Engineer: The target is the CdiI immunity protein domain-containing protein from Luteitalea sp.

Target sequence: MRSRKARTQGKRRRAKPVLVAVFPELTQVLQGYLHEDFGIEHGSAHEAIAAYRADASDEERARFNREVGRFLRMVHGARISAIRRILARDFRSAWAPRSVAELRSVLFDREDESKSL

Starting minibinder: PPPVDFERYDRLFERLAREGDPEAAIAEGYRAMNAADLSERDFEELEDRLNRALEARFGPEVRPLIRRIFLRLA

Predicted starting complex, target first:
């Protein structure tokens, strides 16, 4: 008899509806590029975001950039452990940044901004 | 891009704040803004108007309210 757990664990789980509404482009990137296999497929979170930016249209990149700014303002002052929980549980991303500096560096694709934190 | 009818959005946001809970109002307000082809400036202006409508309905703690909803989802 198959475990009920196997049926609930087969596919990528969806982000919470309010986050999809507020962060449609960011949610798609966190799930589609920063998924559980991103290290194998892309090599790193930086490379995953670089791949997204190469695939995206100018309009999609502009939306992503605006949403990143909005997200970082909304989580301003939060501990990195709380941010990791939001990414994992609410966005359903596999990416667990080690610091706020890494979070900003990867999402902005700007190495120097991470040093000013 | 065509001029934005800010009065139409103001009426929408006031209705959403009046008729919904905070999470629903946020979700529906952003769905409307994201569905339109808005410049960055117009999007930020509408975001500010949505926040003011939420503040008028739910109190002056709009930032803590939105942040608490967001962080509670974690």
């Amino acid at each position: 008899m198959r475990s009920r757990k196997a049926r609930t664990q087969g596919k990528r789980r969806r982000a919470k509806p309010v986050l999809v509404a507020v962060f449609p482009e960011l949610t798609q990137v966190l799930q589609g590029y920063l998924h559980e296999d991103f290290g194998i497929e892309h090599g790193s979170a930086h490379e995953a975001i670089a791949a997204y930016r190469a695939d995206a249209s100018d309009e999609e990149r502009a939306r992503f950039n605006r949403e990143v700014g909005r997200f970082l303002r909304m989580v301003h002052g939060a501990r990195i452990s709380a941010i990791r929980r939001i990414l994992a549980r609410d966005f359903r991303s596999a990416w667990a940044p080690r610091s706020v500096a890494e979070l900003r560096s990867v999402l902005f694709d700007r190495e120097d901004e991470s040093k000013s934190l | 891009p065509p001029p934005v009818d800010f009065e139409r959005y103001d009426r929408l946001f006031e209705r959403l704040a009046r008729e919904g809970d905070p999470e629903a109002a946020i979700a529906e307000g952003y769905r409307a803004m994201n569905a339109a082809d808005l410049s960055e400036r117009d999007f930020e202006e509408l975001e500010d108007r949505l926040n003011r409508a939420l503040e008028a309905r739910f109190g002056p703690e709009v930032r803590p309210l939105i942040r608490r909803i967001f962080l509670r989802l974690a």

Analyst: Every structure and outcome here is computed, not measured.

Engineer: What is your verdict on binder substitution M33I: help, hindrance or neither?

Analyst: A predicted hindrance. M33, in helix 2, has no steady target contact, yet the mutant cannot be placed confidently. Contacts don't explain this, and the starting design remains the incumbent.

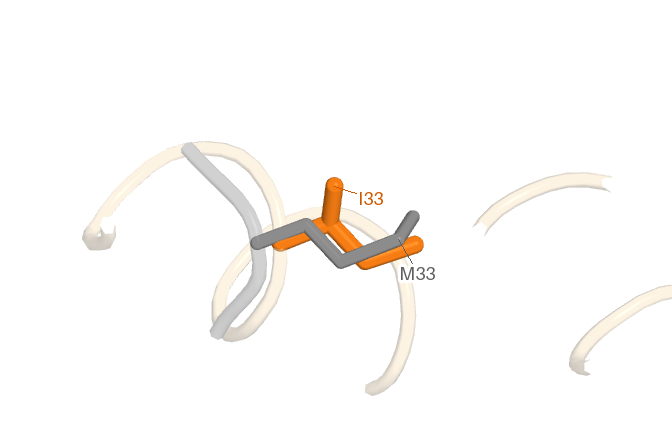
Binder substitution M33I, old side chain gray and new orange, with no target residue (blue elsewhere) near enough to draw. In every panel, a dashed line is a polar contact in that particular model; the discussion ignores those that don't recur across predictions.

Engineer: Is F70I deleterious to binding?

Analyst: No, it is predicted to be advantageous and becomes the incumbent. In helix 4, F70 rests against target L19, F23, F71 and I86, while isoleucine only grazes target K16, V18 and L19. Binder R72 gains a salt bridge to target D90, and binder L73 moves from target K16 to V75. The smaller side chain may let the binder's tail settle differently.

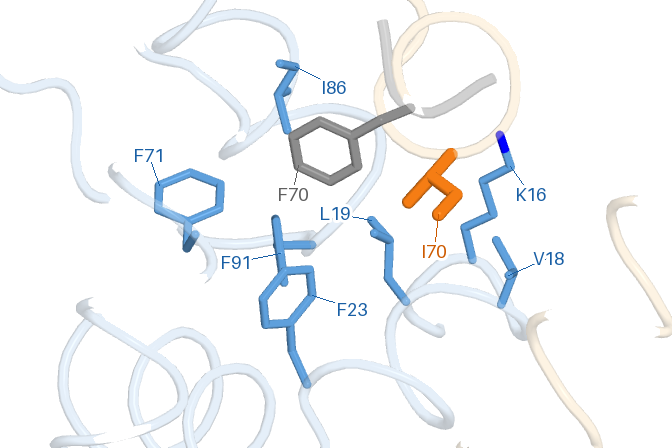
F70I near target K16, V18, L19, F23, F71 and I86.

Engineer: Do I26F, Y30M and R72K together leave the target bound more firmly?

Analyst: No, less firmly, by prediction. In helix 2, F26 presses on target V22, which I26 only brushed, and M30 keeps tyrosine's contacts with target V22 and R70. In the tail, K72 loses arginine's bridge to target D90. That may matter, but no substitution is isolated.

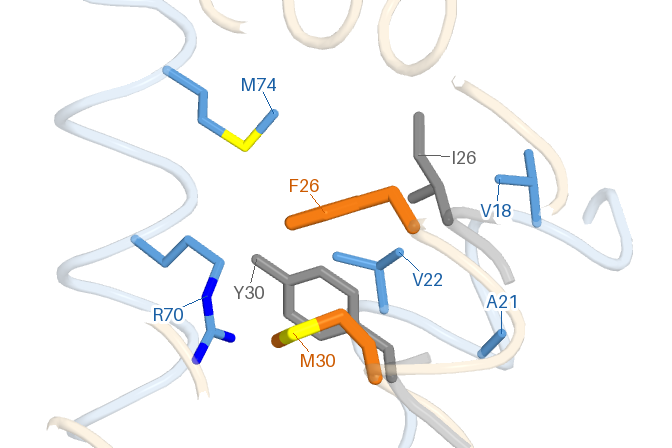
Y30M and I26F near target V18, V22 and R70.

Engineer: Does R57E help, hinder or do neither?

Analyst: Neither, really, in the prediction. This helix 3 position has no lasting target contact with either charge. The incumbent stays.

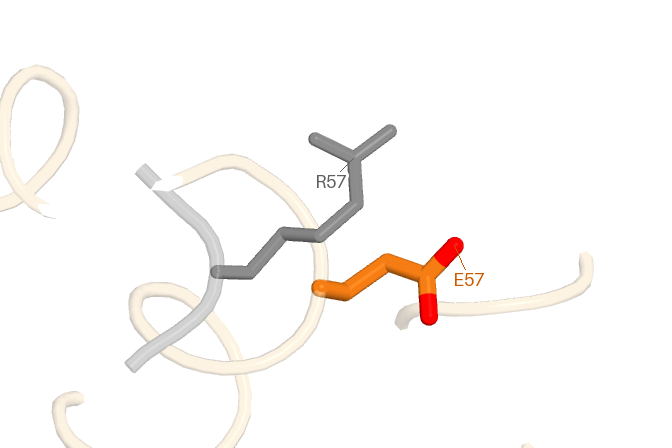
R57E, with no target residue close enough to draw.

Engineer: Is combining A27P, N34F and F43M deleterious?

Analyst: Yes, severely: the prediction yields no reliable complex. In the incumbent's helix 2, A27 touches target V18, and N34 hydrogen-bonds to target A21's backbone. F43, in helix 3, lies against target R66 and R70. Proline can disrupt a helix and phenylalanine cannot make that hydrogen bond, so there are several suspects.

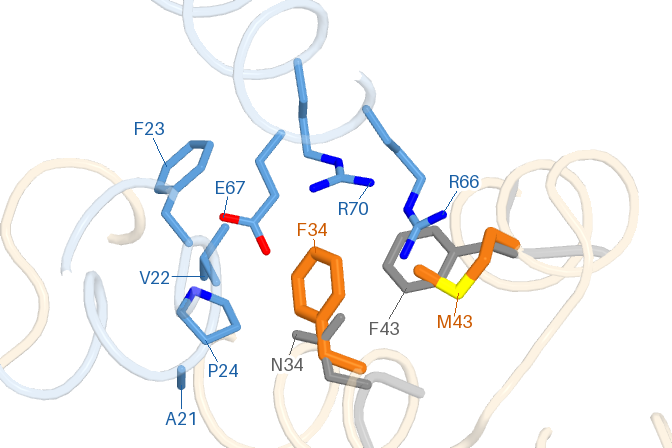
N34F and F43M overlaid on the incumbent's pose, near target A21, P24, R66 and R70.

Engineer: I'm curious whether A25V, E47L and R72E strengthen binding.

Analyst: They are predicted to, making this mutant the incumbent. Position 25, in helix 2, stays off the interface, and L47, in helix 3, gives up a salt bridge to target R70. E72 bridges to target K16, whose charge arginine shared, though it now sits near the like-charged target D90. Pairing with K16 may be the better trade, but credit belongs to the set.

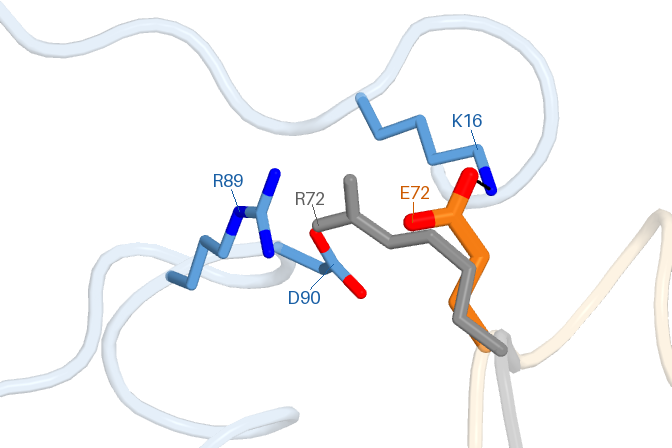
R72E near target K16, R89 and D90.

Engineer: Is I70V deleterious?

Analyst: Yes, the prediction worsens. I70 now lies against target V22, F23 and M74, and valine touches the same residues. With one carbon fewer, it probably fills that hydrophobic space less well.

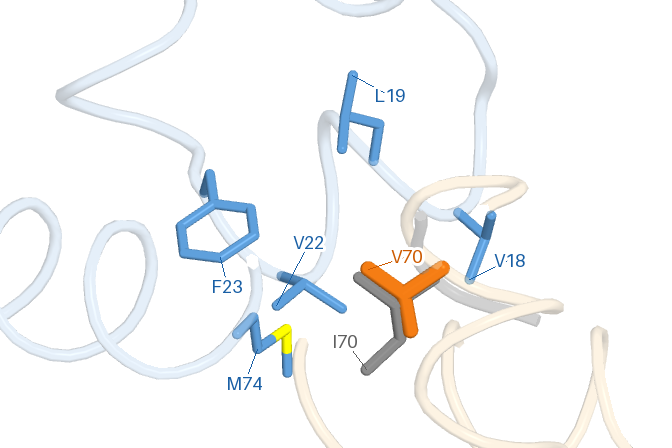
I70V near target V22, F23 and M74.

Engineer: What is your verdict on Y30Q, L47M and L71I?

Analyst: A major predicted hindrance, with no trustworthy placement. In the incumbent, Y30 covers target V22, L47 grazes target R70, and L71, in the tail, nestles against target F71, M74 and I86. Polar glutamine or isoleucine's different branching could spoil the hydrophobic fit; their effects cannot be separated.

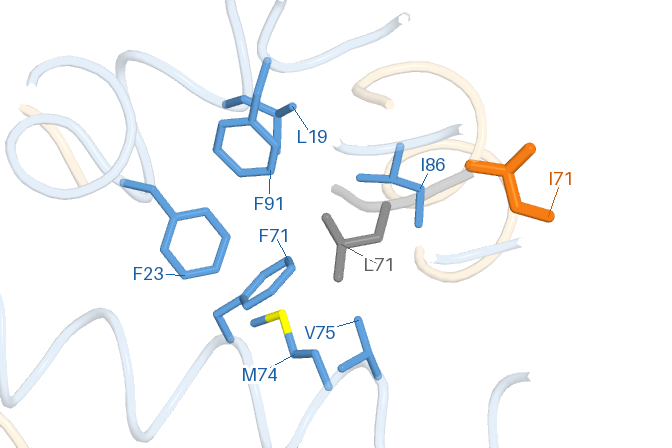
L71I overlaid on the incumbent's pose, near target F71, M74 and I86.

Engineer: Would Y30F, I70F and E72R hold the target more firmly?

Analyst: No, far less firmly, as modelled. F30 adds target M74 to its V22 contact, but F70 loses target F23, and R72 replaces the bridge to target K16 with a like-charge encounter. Binder L71 also leaves target F71, M74 and I86. Binder N34 gains hydrogen bonds, which apparently cannot compensate for a dislodged tail.

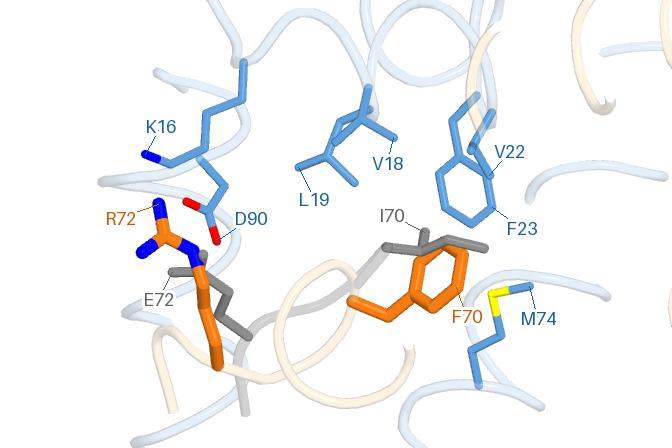
I70F and E72R near target K16, V22, F23 and M74.

Engineer: Do E23L, R31W and I69W help or hinder?

Analyst: They are predicted to hinder greatly, leaving no dependable complex. E23 and R31, in helix 2, lie against target V18 and A21 respectively, while I69, in helix 4, skims target K16 and V18. The tryptophans may be too bulky, though no single substitution can be blamed.

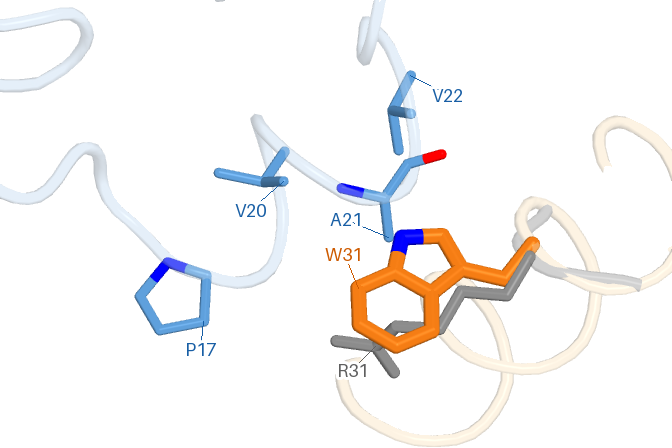
R31W overlaid on the incumbent's pose, near target P17, V20, A21 and V22.

Engineer: Is L71W deleterious?

Analyst: Yes, by prediction. Tryptophan keeps leucine's contacts with target F71, M74 and I86, and also reaches target L19, F23 and F91. Touching more need not mean fitting better: the rigid ring may crowd this patch.

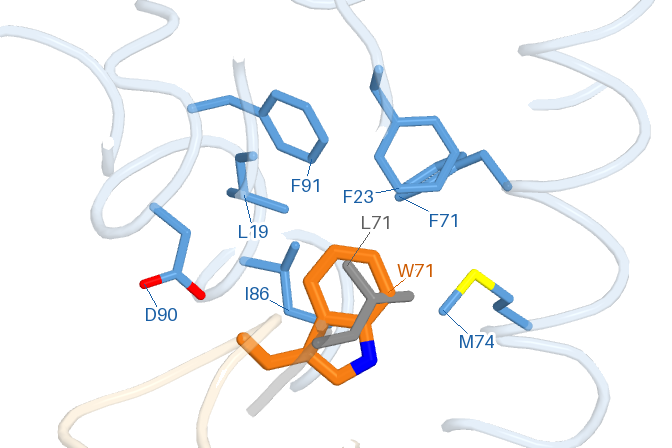
L71W among target L19, F23, F71, M74, I86 and F91.

Engineer: Does L71D leave the target bound more firmly?

Analyst: No, predicted binding is far weaker, and the binder's placement becomes uncertain. Aspartate puts a charge where leucine met target F71, M74 and I86, and burying it there is probably costly.

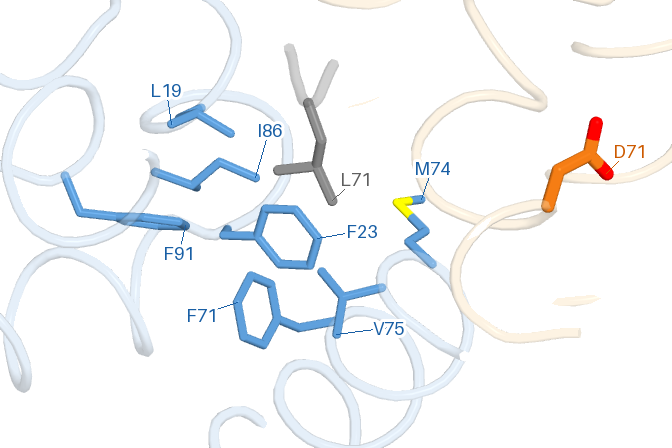
L71D overlaid on the incumbent's pose, near target F71, M74 and I86.

Engineer: Your verdict on L71M, E72D and L73G?

Analyst: A predicted help, and the new incumbent. M71 keeps leucine's hydrophobic partners, and D72 keeps the bridge to target K16. G73 gives up packing on target A78 and I86, but the backbones of both D72 and G73 now hydrogen-bond to target D90. Binder E40 also gains a bridge to target R70, and binder N34 a bond to target V22's backbone. A more flexible tail may allow this, though the substitutions share the credit.

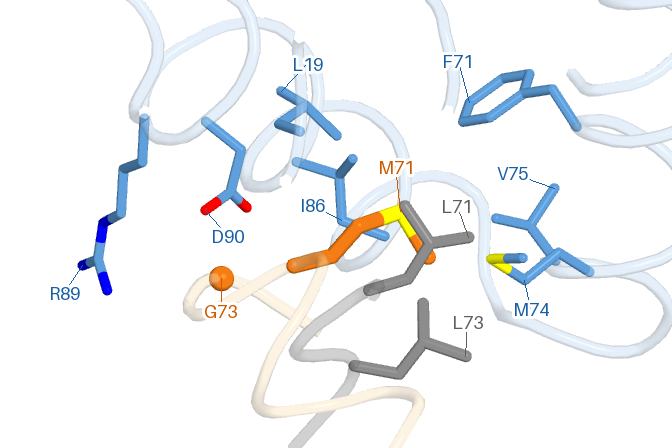
L71M and L73G near target F71, M74, I86 and D90.

Engineer: Is M71E deleterious?

Analyst: Yes, strongly so in the prediction. Glutamate loses methionine's hold on target F71, M74 and I86. The bridges from binder D72 to target K16 and binder E40 to target R70 also vanish. Both acids fail here, suggesting that this position is a hydrophobic anchor.

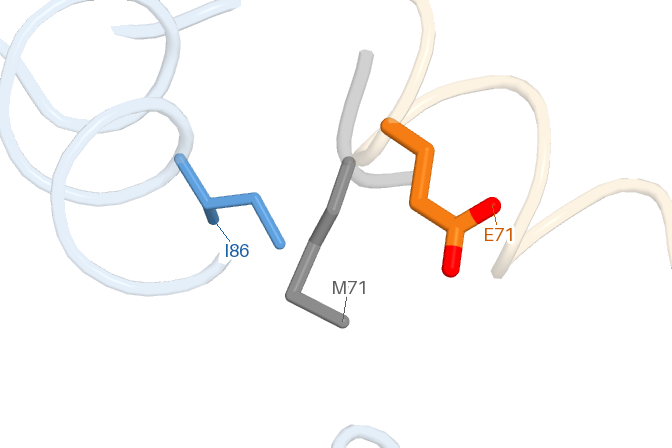
M71E near target I86, with the incumbent overlaid on the mutant's pose.

Engineer: I'm curious whether I70W tightens binding.

Analyst: No, it is predicted to weaken it sharply, with no credible placement. I70 sits against target V22, where tryptophan probably lacks room. With valine and phenylalanine also trailing isoleucine, this site seems to prefer an intermediate size.

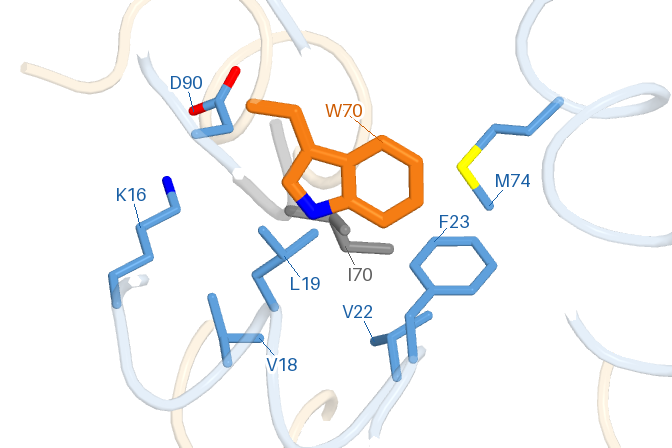
I70W overlaid on the incumbent's pose, near target V18, L19, V22, F23 and M74.

Engineer: Are E44D, I70F and D72R a help or a hindrance?

Analyst: A large predicted hindrance. D44, in helix 3, loses glutamate's bridge to target R73, perhaps being too short. F70 shifts from target V22 to L19, F23, M74 and I86, while R72 loses aspartate's links to target K16 and D90. Binder E40 also loses its bridges to target R70 and R73. Any of the substitutions could contribute.

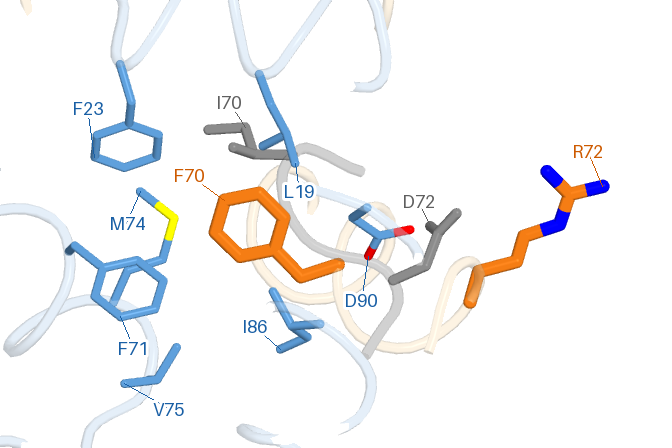
I70F and D72R near target L19, F23, M74, I86 and D90, with the incumbent overlaid on the mutant's pose.

Engineer: Is G73Y deleterious?

Analyst: No, it is predicted to be about neutral. Tyrosine trades glycine's backbone bond to target D90 for packing on target A78 and I86, and other contacts shift both ways. Glycine therefore seems dispensable, but the incumbent stays.

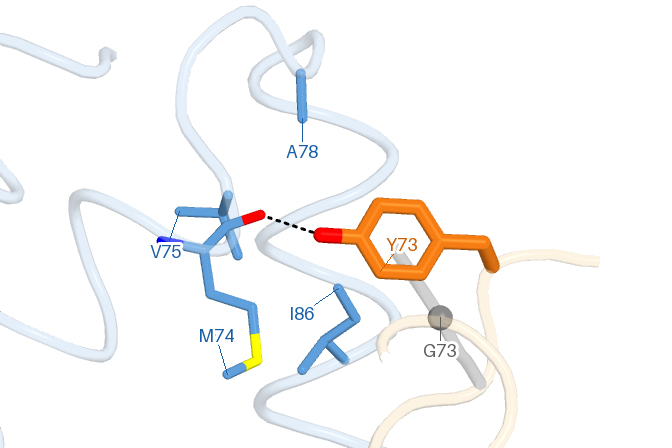
G73Y near target A78 and I86, with the incumbent overlaid on the mutant's pose.

Engineer: Which design comes out best?

Analyst: The one carrying A25V, E47L, F70I, L71M, R72D and L73G. It is predicted to bind far better than the start, with a confidently modelled interface.

Final sequence: PPPVDFERYDRLFERLAREGDPEAVIAEGYRAMNAADLSERDFEELLDRLNRALEARFGPEVRPLIRRIIMDGA

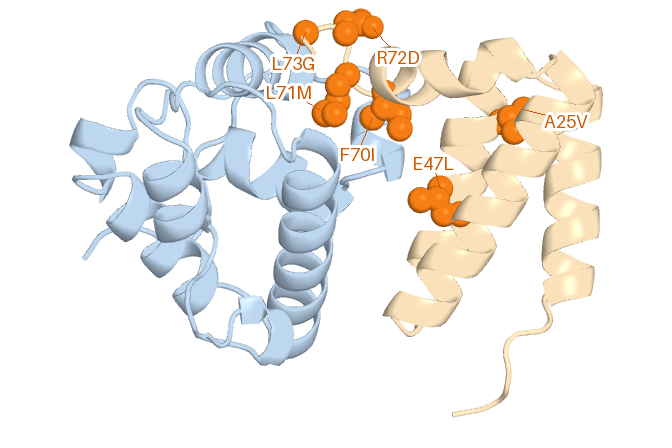
The final complex, target pale blue and binder pale orange, with side chains that differ from the start as orange spheres.

Engineer: What does this target want from a binder?

Analyst: The predictions favor well-sized hydrophobic side chains bordered by complementary charges. Binder position 70 does best with isoleucine against target V22, and position 71 with methionine or leucine against target F71, M74 and I86. The better designs have an acid at binder 72 facing target K16, although it never changes alone. Binder 73 accepts glycine or tyrosine.

Along the binder's helix 2, E23, I26, A27, Y30 and R31 cover target V18, A21 and V22, while N34 hydrogen-bonds to the target backbone. In helix 3, glutamates at 40 and 44 pair with the target's R70 and R73 region, and F43 rests on target R70. These roles rest on modelled contacts rather than isolated substitutions.

In the binder, the predictions argue against acids or tryptophan at 71, aromatics or valine at 70, and isoleucine at 33, even though M33 makes no steady target contact.